The target is a DUF4248 domain-containing protein from Bacteroidales.

Target sequence: MEKQTDFRIRCYGRTELAQLYNPCLTPKAAYRKLIGWIDHYPGLAVRLAELGKLPGSRSYTPAQVREIVEALGEP

Starting minibinder sequence: LERLVRMLAEAAREIEEEATSPEPVDIEFLESRMRIHREVAAHVIERAREAGDEAMVRSLERKVAAWNARFAELLERRRRQQ

Backbone model:
């Protein structure tokens, strides 16, 4: 039941979170891949927008991170 | 509601800036951004409809149609170039 991990729900920069999912990619490439995964998961973008994802925002709030992790799994 | 509409407008400007950049662009990334925009836009229209604001619904539908038409043109142009 319990899974050991160093990942925690907290505020992350958008490229910071993206690179947790893809640590060998550049920040820009990792972010582009994360966006593609968000696109793939129907409804996730809407839930993030309702939680305040603003244009130009460089970070995800803990609530937004929780939604991403619930949909895509922990990095 | 007004925050979500502002978010859509800003996102559309960013998509066009990326799509018209002189640098090579990741077409799959553009497509993902455009699909996300379309999905959020549909949600915002439903929010306006649930609020009974029919004038806002009509305004949003016109804006979204214009954005989607522009996005299709931008993608077509990039696919021909790349």

Every structure and binding outcome here is a computational prediction, not a measurement.

## Mutant 1: Leu4 and His43

The binder gets lysine in place of Leu4 and methionine in place of His43. Leu4, in helix 1, touches target Ala49, while His43, in helix 2, touches target Val46 and hydrogen-bonds to target Glu50. The pair seems to hurt predicted binding, so the starting design remains the reference. The mutant cannot be placed reliably on the target, leaving its contacts unknown and the blame unassigned.

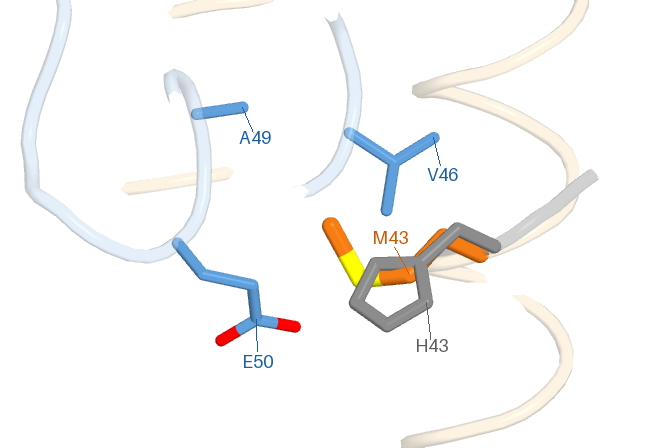
Methionine (orange) in place of binder His43 (gray), with target Val46, Ala49 and Glu50 (blue). In every panel, a dashed line is a polar contact in that particular model; the discussion ignores those that don't recur across predictions.

## Mutant 2: Glu46

Next is arginine in place of Glu46, a helix 2 residue with no consistent target contact. This appears to improve modelled binding and becomes the reference. Arg46 finds no lasting partner either, and binder Glu39 loses its hydrogen bond to the backbone of target Gly43, so the contacts don't explain the gain.

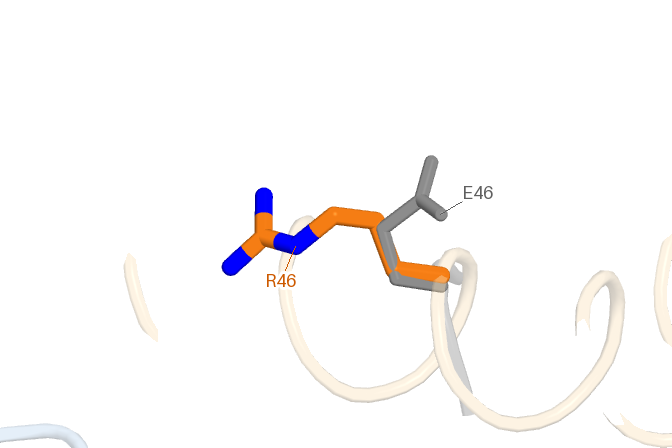
Arginine in place of binder Glu46, with no target residue close enough to draw.

## Mutant 3: Arg33

Helix 2 gets leucine in place of Arg33, which rests against target Pro55. This mutation strengthens the predicted interaction and is carried forward. Leu33 touches the same proline, whose nonpolar ring probably suits a compact hydrocarbon better than a long, charged side chain.

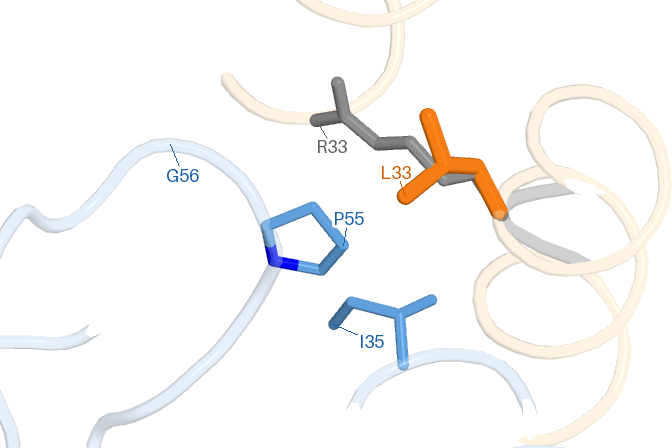
Leucine in place of binder Arg33, with target Ile35, Pro55 and Gly56.

## Mutant 4: Met7 and Phe29

This one has asparagine in place of Met7 and isoleucine in place of Phe29. Met7, in helix 1, spans target Ala49, Gly52, Lys53 and Leu54. Phe29, in helix 2, meets target Tyr31, Arg32 and Ile35. With both mutations, the binder plausibly binds better in the model, and both enter the reference.

Asn7 keeps only target Lys53, and Ile29 keeps target Tyr31 and Arg32. Some contacts go, including binder Glu23's salt bridge to target Lys28, but binder Glu10 now touches target Lys53 and binder Glu14 forms a salt bridge with it. The smaller side chains may let the binder settle differently, though this pair alone can't apportion credit.

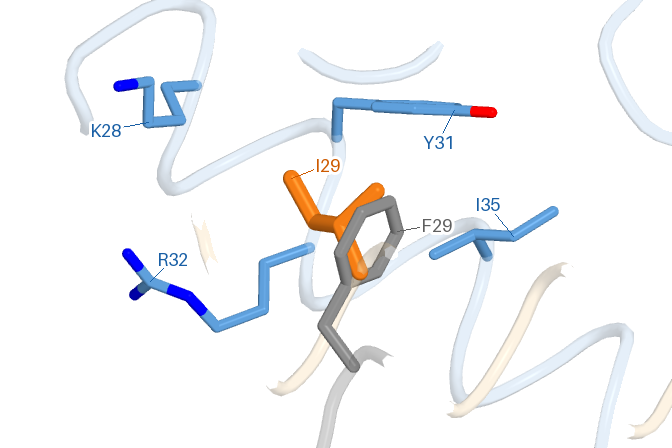
Isoleucine in place of binder Phe29, with target Lys28, Tyr31, Arg32 and Ile35.

## Mutant 5: Asn7 and Ile29

Now take aspartate in place of Asn7, which touches target Lys53, and phenylalanine in place of Ile29, which touches target Tyr31 and Arg32. The result is predicted to grip less firmly than the reference and is dropped. Phe29 regains target Ile35, but Asp7 only grazes Lys53 despite their opposite charges, and binder Glu10 and Glu14 both lose that lysine. Those losses may outweigh the added packing.

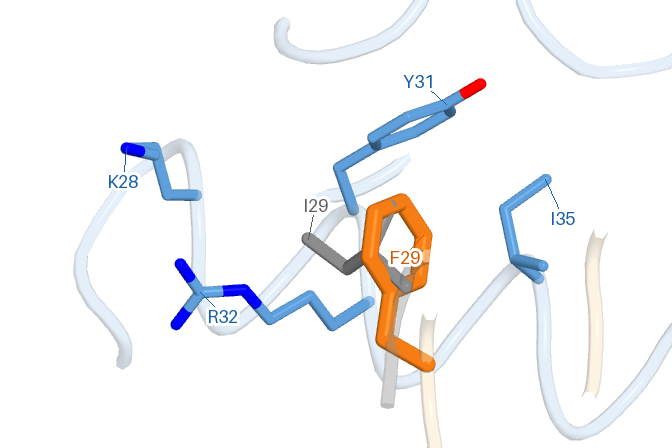
Phenylalanine in place of binder Ile29, with target Lys28, Tyr31, Arg32 and Ile35.

## Mutant 6: Glu14 and Leu33

The mutations are aspartate in place of Glu14, which forms a salt bridge from helix 1 to target Lys53, and phenylalanine in place of Leu33, which now sits against target Ile35. Honestly, the prediction looks like a step backward, and neither is kept. Phe33 reaches target Tyr31, Ile35 and Pro55, but Asp14 merely brushes Pro55, and binder Asn7 and Glu10 also lose Lys53. The shorter acid may lack reach, or the ring may shift the binder.

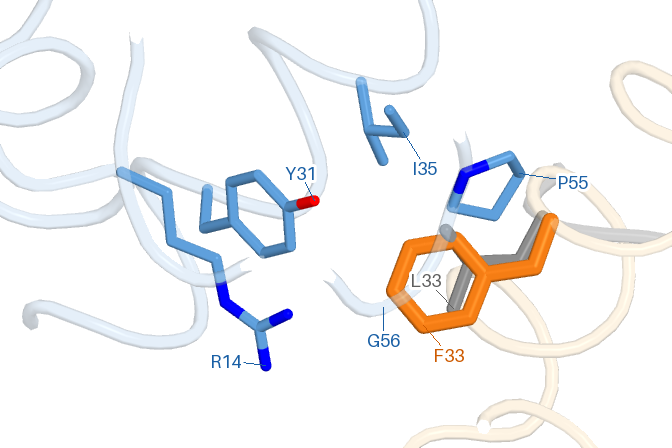
Phenylalanine in place of binder Leu33, with target Arg14, Tyr31, Ile35, Pro55 and Gly56.

## Mutant 7: Trp67

Helix 3 gets arginine in place of Trp67, which has no stable target contact. This seems to hurt predicted binding badly, and the reference stands. Arg67 also stays off the interface, yet binder Asn7 and Glu10 lose target Lys53, and binder His37 loses target Pro55. The effect is presumably indirect and could depend on the surrounding binder sequence.

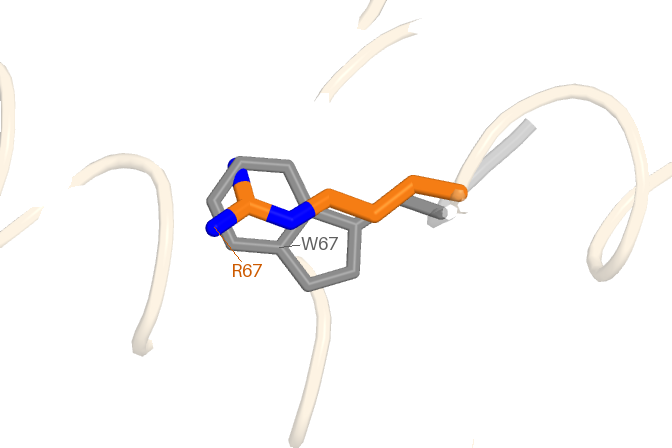
Arginine in place of binder Trp67, with no target residue close enough to draw.

## Mutant 8: Met56 and Trp67

Here arginine in place of Met56 accompanies arginine in place of Trp67. Both original residues lie in helix 3 without a persistent target contact. The combination appears to improve computed binding and becomes the reference.

Neither arginine steadily engages the target. The salt bridge to target Lys53 passes from binder Glu14 to Glu10, binder Ala11 moves from target Pro55 to Leu54, and binder Val40 gains target Val46. Since Arg67 alone does much worse, Arg56 makes the difference in this background, though the contacts don't show how.

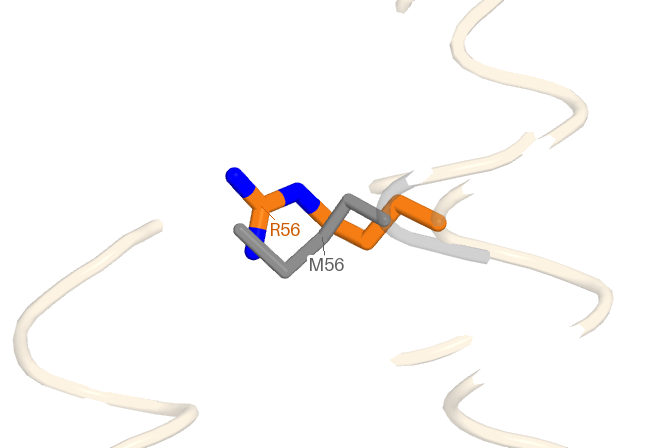
Arginine in place of binder Met56, with no target residue close enough to draw.

## Mutant 9: Ile29 and Arg38

Helix 2 gets phenylalanine in place of Ile29, next to target Tyr31 and Arg32, and alanine in place of Arg38, which has no regular target partner. The thing to know is that this greatly weakens the predicted interaction, so it is dropped. Phe29 picks up target Ile35 as binder Ser32 loses it, and binder Glu10's salt bridge disappears. The ring may displace its neighbours, but Ala38 could contribute too.

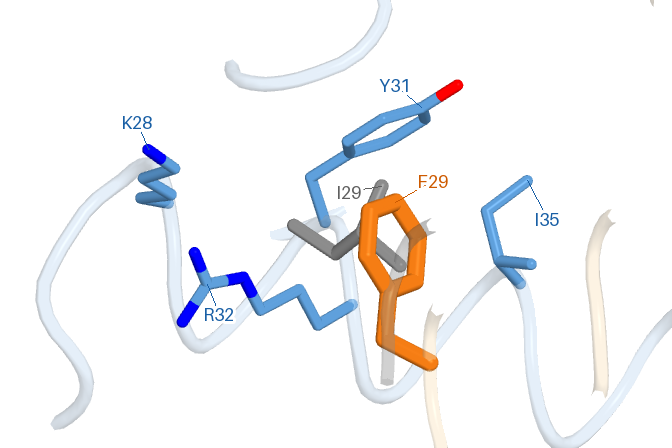
Phenylalanine in place of binder Ile29, with target Lys28, Tyr31, Arg32 and Ile35.

## Mutant 10: Arg70

This mutant has leucine in place of Arg70, a helix 3 residue without a lasting target contact. In the model it plausibly binds about the same, so the reference keeps Arg70. Leu70 is no more engaged, consistent with a position that contributes little to the interface.

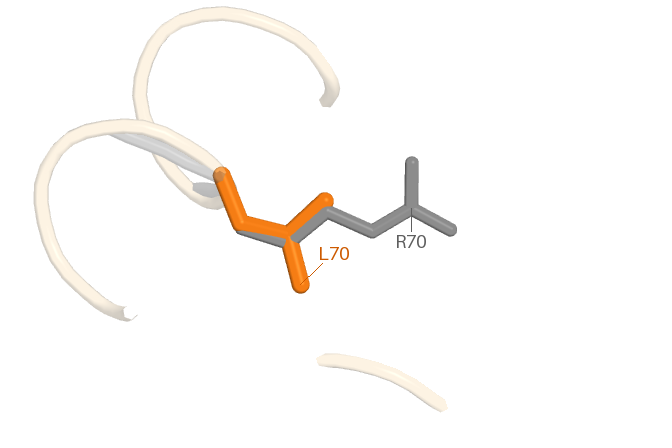
Leucine in place of binder Arg70, with no target residue close enough to draw.

## Mutant 11: Glu10 and Glu28

Next come histidine in place of Glu10 in helix 1 and lysine in place of Glu28 in helix 2. These glutamates form salt bridges with target Lys53 and Arg32, respectively. The mutant is expected to grip far less firmly and is discarded. His10 only skims target Leu54, while Lys28 still lies against Arg32, now positive beside positive. Losing both charge pairs is the likely cost, although their shares can't be separated.

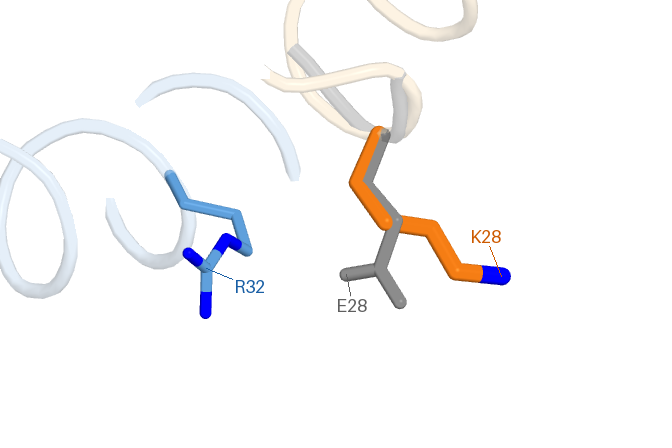
Lysine in place of binder Glu28, with target Arg32.

## Mutant 12: Arg35 and Glu39

Helix 2 gets glycine in place of Arg35, the salt-bridge partner of target Asp39, and arginine in place of Glu39, which touches target Val46. The prediction looks like a big step backward, and the reference stands. Gly35 hardly reaches target Asp39. Binder Arg39 takes over the salt bridge and hydrogen-bonds to that aspartate's backbone, but binder Ser32 loses its own hydrogen bond there, and binder Glu10 loses its bridge. A relocated charge pair is apparently not enough, and glycine may also loosen the helix.

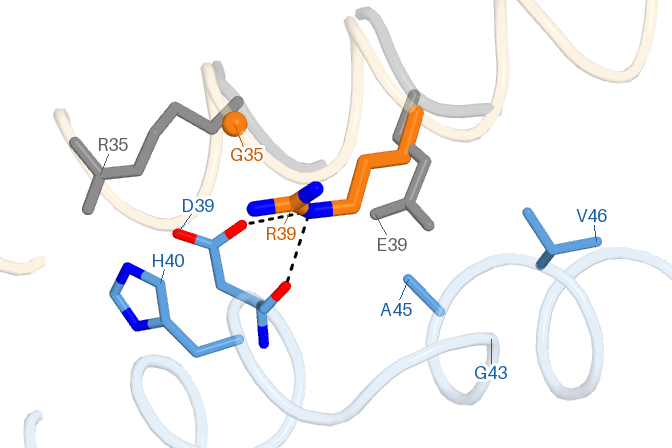
Arginine in place of binder Glu39 and glycine in place of binder Arg35, with target Asp39, His40, Gly43, Ala45 and Val46.

## Mutant 13: Pro24 and Ile29

Consider serine in place of Pro24, a loop residue grazing target Lys28, with tyrosine in place of Ile29, which contacts target Tyr31 and Arg32. This seems to hurt modelled binding severely, and neither is kept. Ser24 just brushes Arg32, Tyr29 trades target Tyr31 for Ile35, and binder Asn7 and Glu10 lose their hold on target Lys53. Aromatic bulk is again a suspect, alongside a more flexible loop.

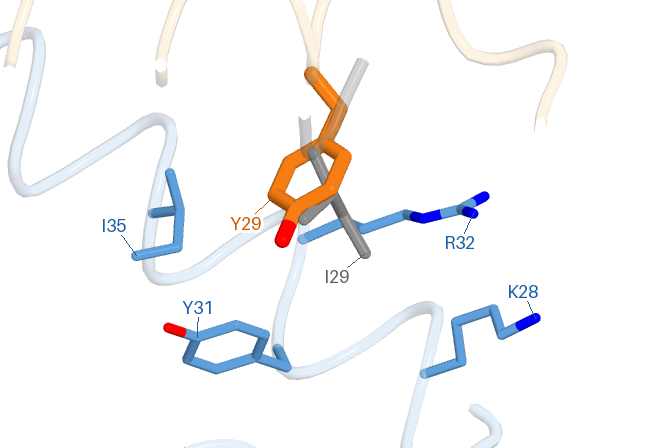
Tyrosine in place of binder Ile29, with target Lys28, Tyr31, Arg32 and Ile35.

## Mutant 14: Ile29

The only mutation is phenylalanine in place of Ile29, the neighbour of target Tyr31 and Arg32. It appears to impair predicted binding sharply, so Ile29 stays. Phe29 adds target Ile35, but binder Ser32 loses that contact, binder Glu28 no longer rests against Arg32, and binder Glu10 loses its bridge to target Lys53. This isolates the ring as sufficient for a large loss, probably because fitting it in disturbs contacts elsewhere.

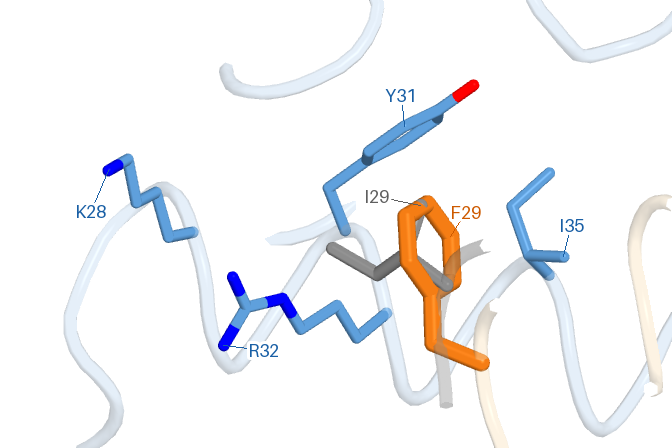
Phenylalanine in place of binder Ile29, with target Lys28, Tyr31, Arg32 and Ile35.

## Mutant 15: Glu10 and Val40

This pairs tryptophan in place of Glu10, the partner of target Lys53, with asparagine in place of Val40, which nestles from helix 2 among target Ala45, Val46, Ala49 and Leu54. Together they greatly weaken the computed interaction and are dropped. Trp10 touches Leu54 but can't form a salt bridge, and Asn40 makes only glancing contacts. Both the missing charge and a polar amide on a greasy patch are plausible causes.

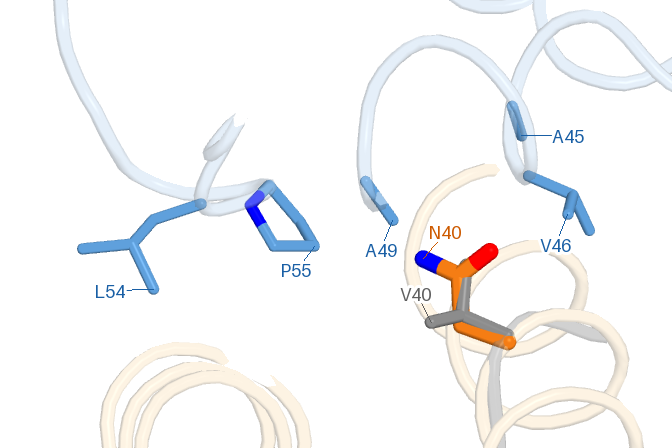
Asparagine in place of binder Val40, with target Ala45, Val46, Ala49, Leu54 and Pro55.

## Mutant 16: Leu8

Helix 1 gets tryptophan in place of Leu8, which lightly touches target Leu54. With it, the binder plausibly binds worse in the model, so Leu8 stays. Trp8 finds no consistent target contact, and binder Val40 loses target Val46. The large ring may disturb how the binder's helices fit together.

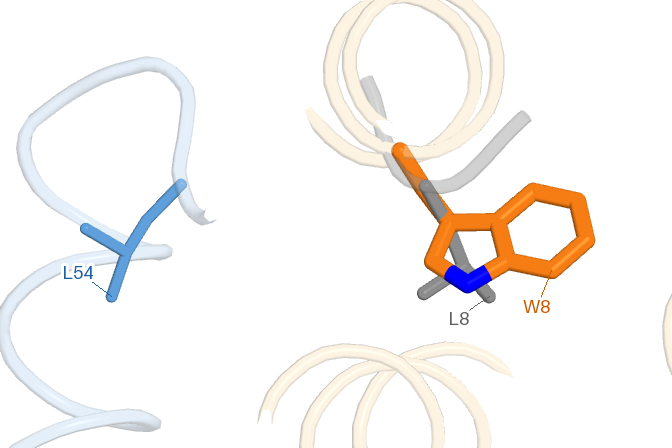
Tryptophan in place of binder Leu8, with target Leu54.

## Mutant 17: Ile36

Helix 2 gets asparagine in place of Ile36, which contacts target Ile35, Asp39, Ala45 and Pro55. This yields a binder predicted to grip far less firmly, and it is not kept. Asn36 retains Asp39 and Ala45 but loses the nonpolar Ile35 and Pro55, while binder Ser32 loses its hydrogen bond to target Asp39. The site likely needs a hydrophobic side chain spanning the target's helices and loop.

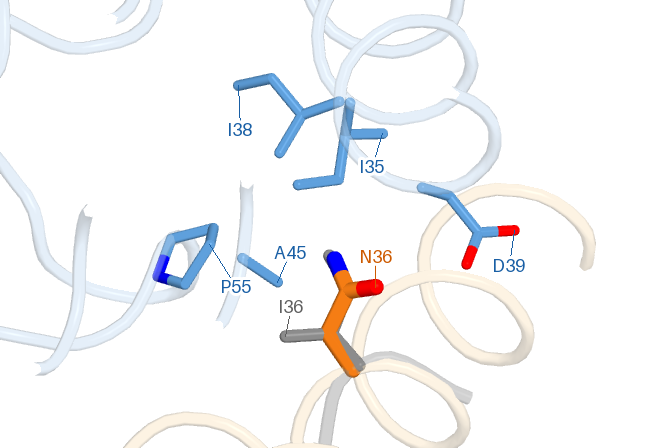
Asparagine in place of binder Ile36, with target Ile35, Ile38, Asp39, Ala45 and Pro55.

## What the predictions favor

The best design is mutant 8, predicted to bind far better than the start, with a confidently modelled interface. It carries Asn7, Ile29, Leu33, Arg46, Arg56 and Arg67.

Final sequence: LERLVRNLAEAAREIEEEATSPEPVDIEILESLMRIHREVAAHVIRRAREAGDEARVRSLERKVAARNARFAELLERRRRQQ

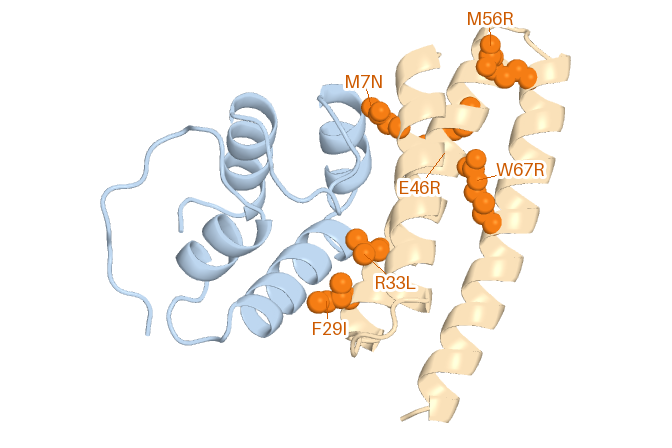
The final complex, with the target pale blue, the binder pale orange and side chains that differ from the start as orange spheres.

The predictions favor aliphatic side chains along binder helix 2: Ile29 against target Tyr31 and Arg32, Leu33 against target Ile35, Ile36 reaching target Ile35 and Pro55, and Val40 on the patch around target Val46. Single mutations support the first three, while Val40 is tested only in a pair.

Around that core, they favor complementary charges: binder Glu10 for target Lys53, binder Asp26 and Glu28 for target Arg32, binder Arg35 for target Asp39, and binder Arg47 for target Glu50. Binder Ser32 and His43 add hydrogen bonds to those two target acids, respectively, and the small binder residues Asn7 and Ala11 fit against target Lys53 and Leu54. These roles rest on modelled contacts and paired mutations.

On the binder, the predictions argue against aromatics at position 29, tryptophan at 8 and asparagine at 36. Less directly, they also disfavor a polar residue at 40 and removing the charges at 10, 28 and 35. Positions outside the interface can matter too, so avoid judging a mutation by its own contacts alone.